User: A tryptophan sits among isoleucines and charged side chains on one face of my target, the propanediol utilization protein PduU from Peptoniphilaceae.

Target: MKKLKRTIQEGVPAKQITMLHLIASPDPVLYQKVLIDPKRALGIINMSPWEGAIIAADLADKAAPIEIKLVDRFKGVVFIQGDRDSVYTALDRVRRVFDSDYGYTVPSVTES

Starting minibinder: SAELDRAAAPHSRALQAEVRREFRELMLYLDSGGARKALLMAFVDILQNAESEEEVRYLIRRLRRMLEQY

Predicted structure:
């Protein structure tokens, strides 16, 4: 079995996705550390612990045609880009799987 | 990968070998090119920003524990 068990150990910080956000027309000036395409929607996943970001990236990439733009370990952030519907689908897939399979506290997907 | 090798180069030869092995092994948990790109980004970030070789090993071990649950 590729997942033996999820352990919620005493003293371990809560597992949570703190943000699932879609920006339909991102302004690249605001994201200067990564080359943002202003013609595509930007998806933002923020979570703790940050290691889950790799799983989130795999789930997002498999769910819809999107590009992983950034994984930032210090902030626990993943940026994805694609058309709006693809970004929304990817974010919602991450939300559902992390909620149902990994026991994270998850937010609604928000949009601006 | 050449990017991984460049990020690892300032570290000891022992750590470089460990990092390359860990990267190959953790790649086996991932099904998509996007996820593999994300893993590379994470390894590069760890190698460039960790304060010690012990911290590099610790952060990679945390990644392994997470991916083993996947």
């Amino acid at each position: 079995m590729k997942k033996l068990k999820r352990t919620i150990q005493e003293g371990v910080p809560a597992k949570q996705i703190t943000m699932l956000h879609l920006i339909a027309s991102p302004d690249p000036v605001l994201y200067q550390k990564v080359l943002i395409d202003p013609k595509r929607a930007l998806g933002i996943i923020n979570m703790s612990p940050w290691e889950g970001a790799i799983i989130a990236a795999d789930l997002a990439d498999k769910a819809a045609p999107i590009e992983i733009k950034l994984v930032d370990r210090f902030k626990g952030v993943v940026f994805i880009q694609g058309d709006r519907d693809s970004v929304y689908t990817a974010l919602d897939r991450v939300r559902r799987v992390f909620d149902s399979d990994y026991g994270y506290t998850v937010p609604s997907v928000t949009e601006s | 990968s050449a990017e991984l090798d460049r990020a690892a180069a300032p570290h000891s030869r022992a750590l470089q070998a460990e990092v390359r092995r860990e990267f190959r092994e953790l790649m086996l948990y991932l099904d998509s090119g996007g996820a593999r790109k994300a893993l590379l980004m994470a390894f590069v970030d760890i190698l460039q920003n960790a304060e010690s070789e012990e911290e590099v090993r610790y952060l990679i071990r945390r990644l392994r524990r997470m991916l083993e649950q996947y």

Summarise the binding consequence of the binder mutation A35L.

Expert: Reduced binding is predicted. Every structure and outcome here is a computed estimate, presumably reasonable but not measured. Binder Ala35, in helix 3, rests against target Asp58, whereas the leucine mutant has no reliable placement, suggesting little room there. The starting design remains the parent, meaning the best so far.

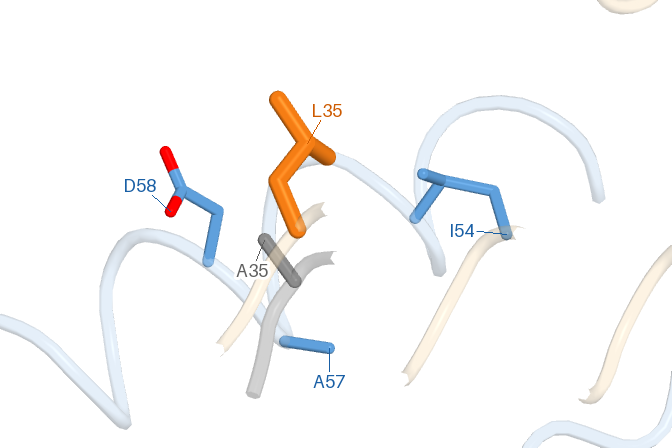
A35L beside target Ile54, Ala57 and Asp58, with the old side chain gray, the new one orange and the target blue. In every panel, a dashed line is a polar contact in that particular model; some don't hold up in repeat predictions, and the text doesn't count them.

User: I'm deciding whether to order A35I with L59D. Does it bind better or worse than the parent?

Expert: Worse; predicted binding drops, and the pose is uncertain. Isoleucine may crowd target Asp58, while aspartate puts a charge where binder Leu59 only grazes target Arg73. Either could be responsible.

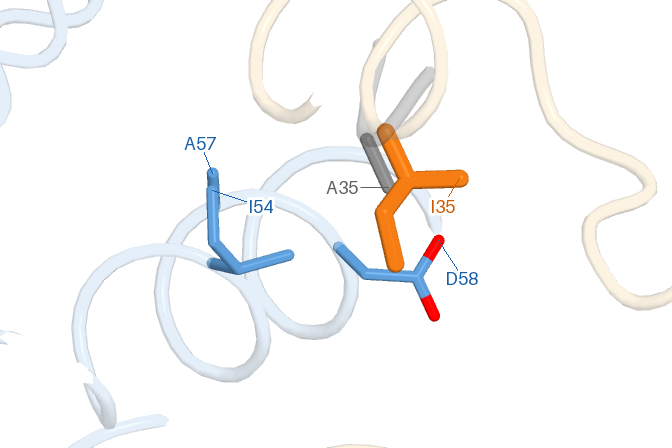
A35I beside target Ile54, Ala57 and Asp58.

User: How does L39E affect recognition of the target?

Expert: Predicted recognition suffers badly, with no convincing complex. Binder Leu39 only brushes target Ile54, so the likely cost is a charge in nonpolar surroundings, perhaps unsettling helix 3.

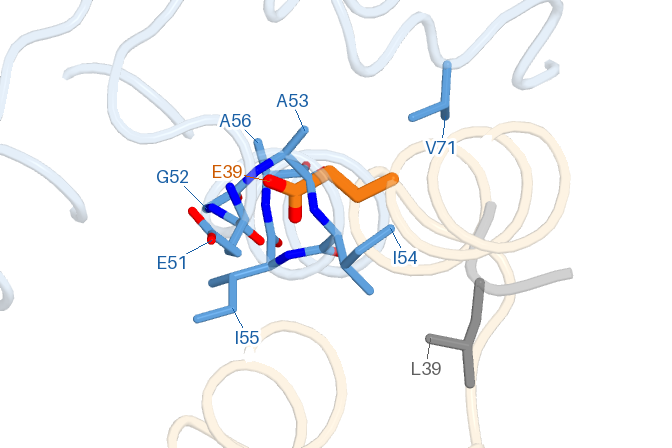
L39E overlaid on the parent's pose, near target Ile54, Ile55 and Val71.

User: Does G34Y with R62Y make a better or a worse binder?

Expert: A far worse one, as modelled, with no dependable pose. In the parent, Gly34 hydrogen-bonds through its backbone to target Asp61, and Arg62 forms a salt bridge with target Glu51. Added bulk or lost charge could each hurt.

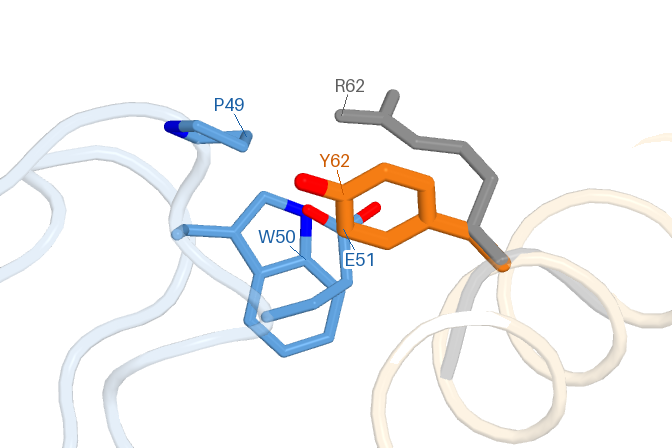
R62Y overlaid on the parent's pose, near target Pro49, Trp50 and Glu51.

User: Summarise what A42T does to binding.

Expert: Enhanced binding is predicted. Binder Ala42, in helix 3, hardly reaches target Trp50 and Ile54, while threonine packs against target Trp50 and Arg73. The slightly larger side chain seems to fill a gap, although binder Gly34 loses its hydrogen bond. This mutant becomes the parent.

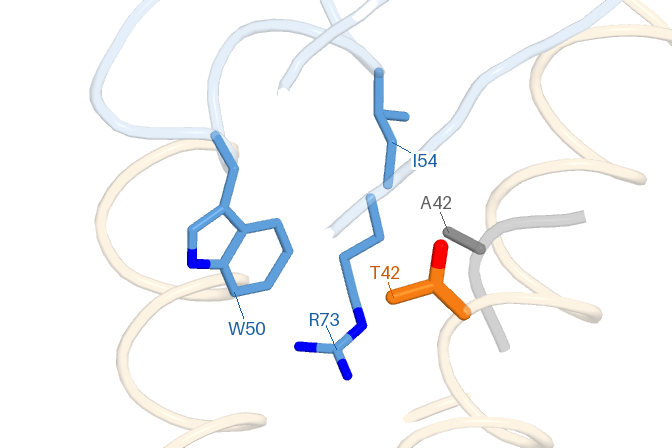
A42T among target Trp50, Ile54 and Arg73.

User: If I order Y70R, should I expect better or worse binding?

Expert: Neither; predicted binding is about the same, so the parent stays. The binder's terminal Tyr70 lies against target Ile55, Asp58 and Leu59, hydrogen-bonding to Asp58 and Lys62. Arginine keeps the Ile55 contact and forms a salt bridge with Asp58, which may offset the lost packing and the like charge of target Lys62.

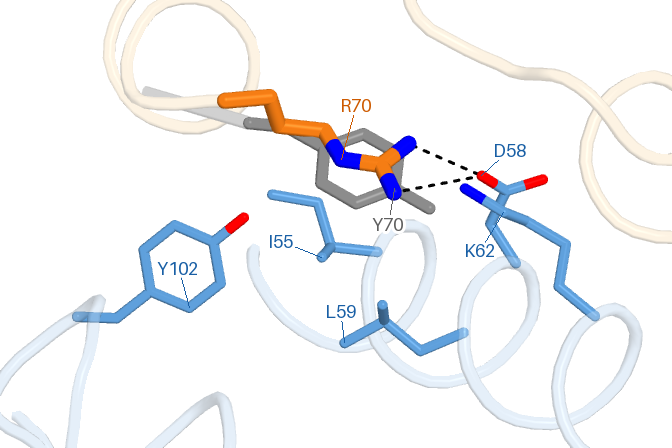
Y70R near target Ile55, Asp58, Leu59 and Lys62.

User: Help me understand how S32T with L63I affects recognition.

Expert: Predicted recognition improves greatly, and both mutations carry forward. In the binder's loop, Thr32 keeps serine's backbone hydrogen bond to target Asp58, shifts another from target Asp61 to Asp58, and adds packing against target Lys62. In helix 4, Ile63 retains leucine's contact with target Trp50 and also reaches Ile54. Both plausibly tighten the fit, but their shares cannot be separated.

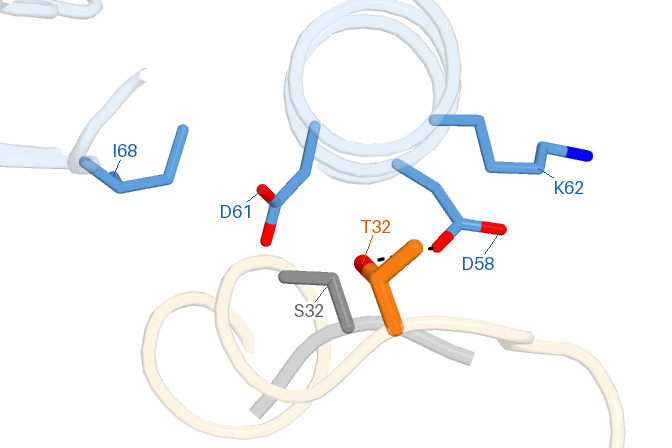
S32T near target Asp58, Asp61 and Lys62.

User: Is the I46Q mutant a better or a worse binder?

Expert: A much worse binder is predicted. Binder Ile46 leans on target Arg73, and with glutamine the complex is poorly defined. The arginine's hydrocarbon stem probably prefers a nonpolar neighbour.

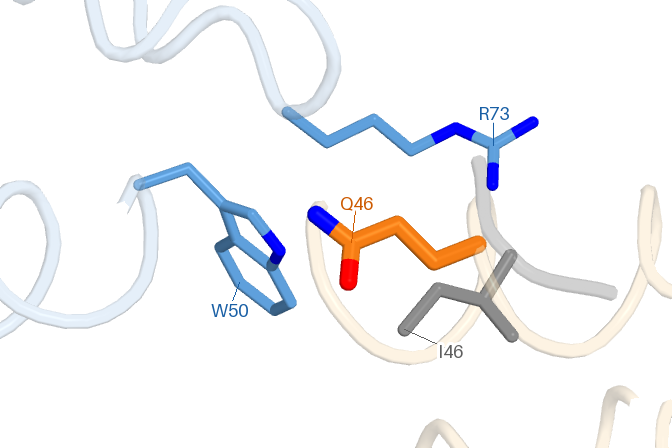
I46Q beside target Trp50 and Arg73.

User: What is the binding consequence of L30M?

Expert: Sharply reduced binding is predicted. Leu30, in the binder's loop, touches target Ile54 and Asp58, but methionine keeps only Ile54. Binder Lys37 and Leu39 gain contacts, so the size of the drop is hard to explain. Leucine's branched shape may fit better.

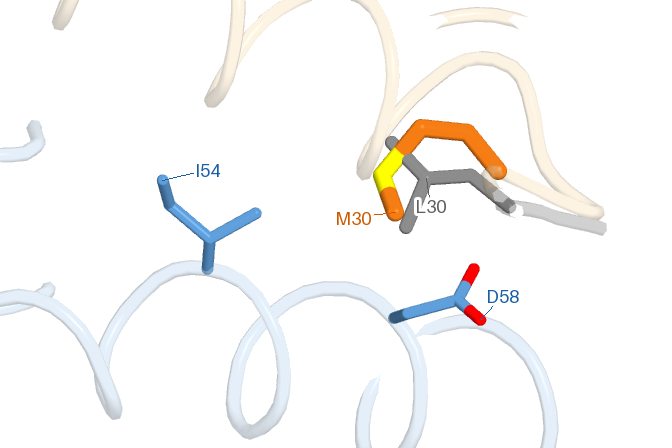
L30M beside target Ile54 and Asp58.

User: I'm considering ordering L67Y. Better or worse than the parent?

Expert: Far worse; computed binding drops steeply. Binder Leu67 contacts target Ile55. Tyrosine adds target Ile54, but binder Tyr70 then leaves target Asp58 and Leu59 for Tyr102. The larger ring apparently displaces its neighbour.

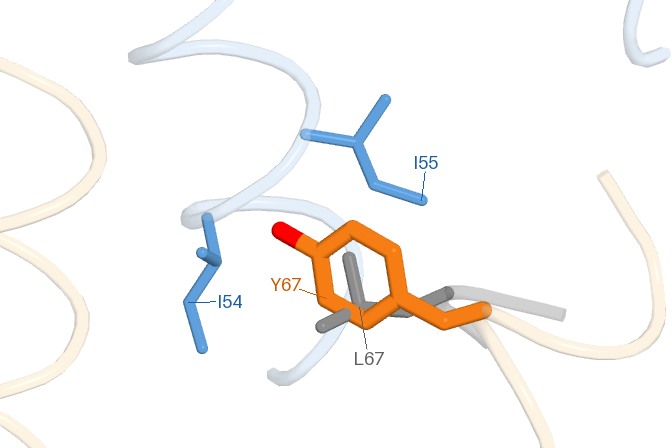
L67Y beside target Ile54 and Ile55.

User: What happens to recognition with R62K and Y70I together?

Expert: It is predicted to suffer greatly. Lysine keeps the salt bridge to target Glu51 but loses arginine's packing against Trp50. Isoleucine touches target Ile55 and Tyr102, giving up tyrosine's hydrogen bonds and its packing against target Asp58 and Leu59. Either mutation could account for the drop.

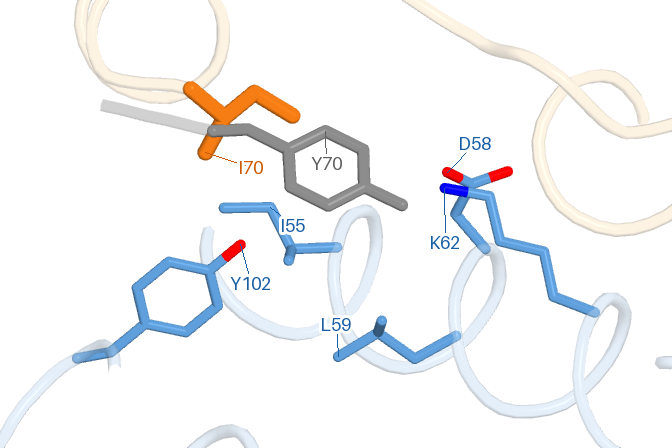
Y70I near target Ile55, Asp58, Leu59 and Tyr102.

User: Assess whether Y29E with R62Y gives a better or a worse binder.

Expert: A far worse binder is expected, with no trustworthy placement. Binder Tyr29, in helix 2, skims target Asp58, which might repel a glutamate. Replacing binder Arg62 removes the charge that pairs with target Glu51. Both mutants containing R62Y fare badly, but neither isolates it.

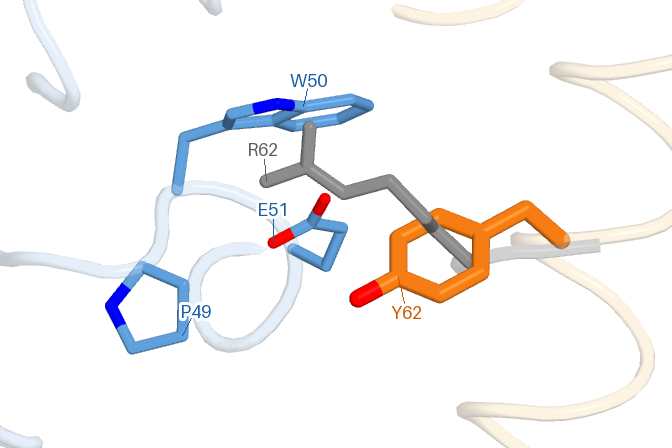
R62Y superimposed on the parent's pose, beside target Pro49, Trp50 and Glu51.

User: Summarise the effect of A35G on binding.

Expert: Enhanced binding is predicted, making this the new parent. Alanine presses on target Asp58, whereas glycine only skirts target Ile54, Ala57 and Asp58. Binder Thr32 now packs against Asp58, and binder Lys37 gains a salt bridge to target Glu67 and a hydrogen bond to the backbone of Ile68. Removing the methyl group probably lets helix 3 settle closer, consistent with the poorer leucine and isoleucine mutants.

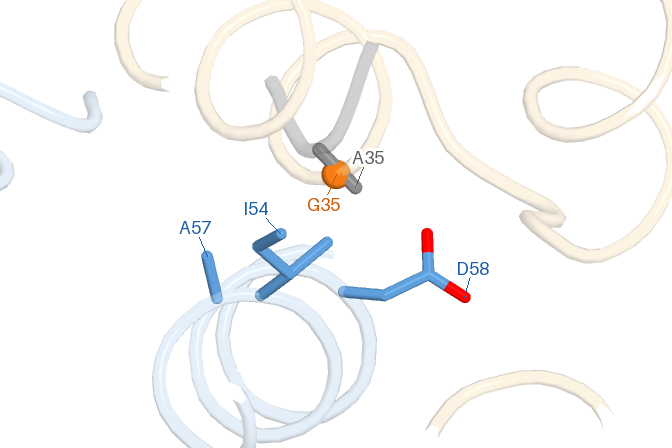
A35G beside target Ile54, Ala57 and Asp58.

User: Before I order M66A, does it bind better or worse?

Expert: Neither; it is modelled as about the same, and the parent stays. Binder Met66 covers target Glu51, Gly52 and Ile55, while alanine reaches only Glu51. Elsewhere, binder Asn49 gains packing with target Phe74, and binder Asp45 loses packing with target Arg73. Methionine's extra reach seems dispensable.

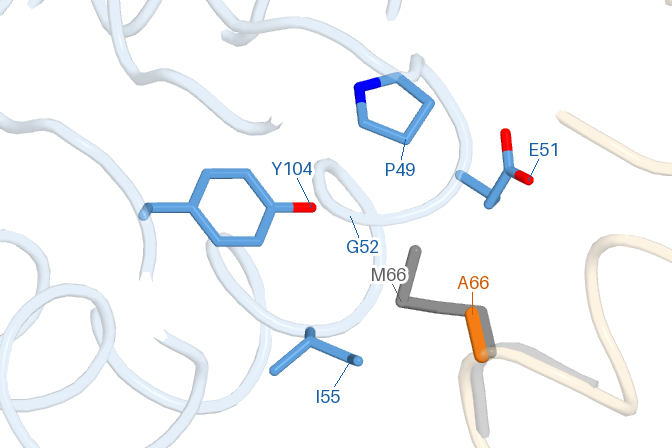
M66A near target Glu51, Gly52 and Ile55.

User: How well does the D31A mutant recognise the target?

Expert: Predicted recognition looks essentially the same, so the parent is unchanged. Binder Asp31 packs and pairs with target Lys62 but sits near the like-charged target Asp58. Alanine removes both attraction and repulsion, which may cancel, and keeps the backbone hydrogen bond to Asp58.

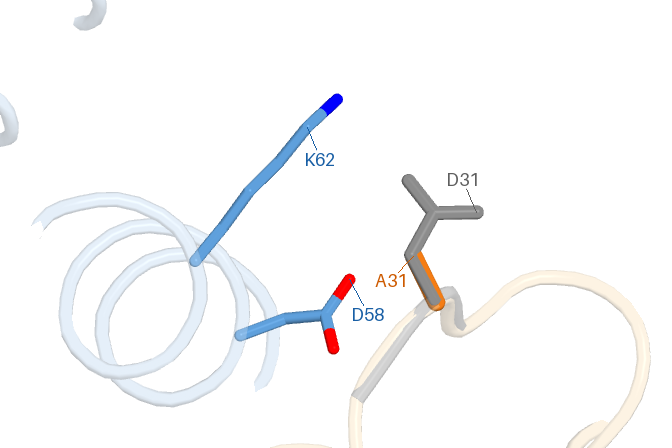
D31A beside target Asp58 and Lys62.

User: Does S1D with G35A turn this into a better or a worse binder?

Expert: A far worse binder is predicted. Binder position 1 makes no lasting target contact as either residue. Ala35 again meets target Asp58, while binder Thr32, Lys37 and Leu39 lose packing with target Asp58, Ile68 and Ile54, respectively. The A35G result points to the restored methyl group, though S1D may contribute.

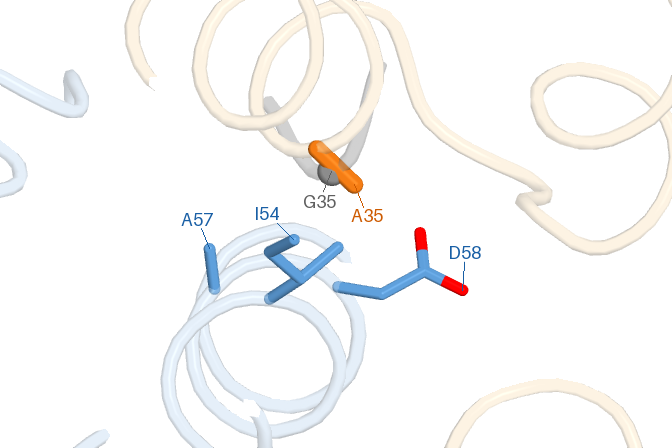
G35A beside target Ile54, Ala57 and Asp58.

User: Which design ranks best overall?

Expert: The one carrying S32T, A35G, A42T and L63I, which has a confidently modelled interface and is predicted to bind far better than the start.

Its sequence: SAELDRAAAPHSRALQAEVRREFRELMLYLDTGGGRKALLMTFVDILQNAESEEEVRYLIRRIRRMLEQY

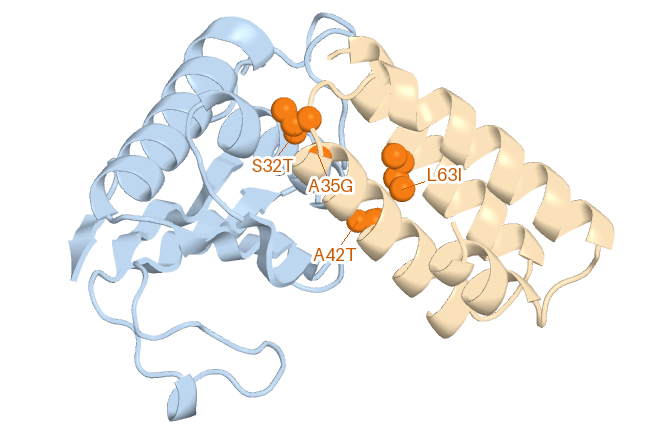
The whole final complex, with the target pale blue, the binder pale orange and side chains that differ from the start as orange spheres.

User: What does this target want from a binder?

Expert: The predictions favor closely fitted, branched side chains against target Trp50, Ile54 and Ile55, supplied by binder Leu30, Leu39, Thr42, Ile63 and Leu67, with nonpolar Ile46 against target Arg73. Around target Asp58 and Asp61, they favor a close approach, with glycine at binder position 35 and hydrogen bonds from Gly34 and Thr32, though Thr32 is supported only jointly with Ile63.

Binder Lys37, Asp45 and Arg62 pair with target Glu67, Arg73 and Glu51, respectively. Binder position 70 accepts tyrosine or arginine, both able to touch target Ile55 and bond to Asp58, while positions 31 and 66 tolerate alanine.

In the binder, the predictions argue against bulk at 35, negative charge at 39, glutamine at 46, methionine at 30 and tyrosine at 67. Replacing Gly34 or Arg62 also looks risky, although that evidence comes only from paired mutations.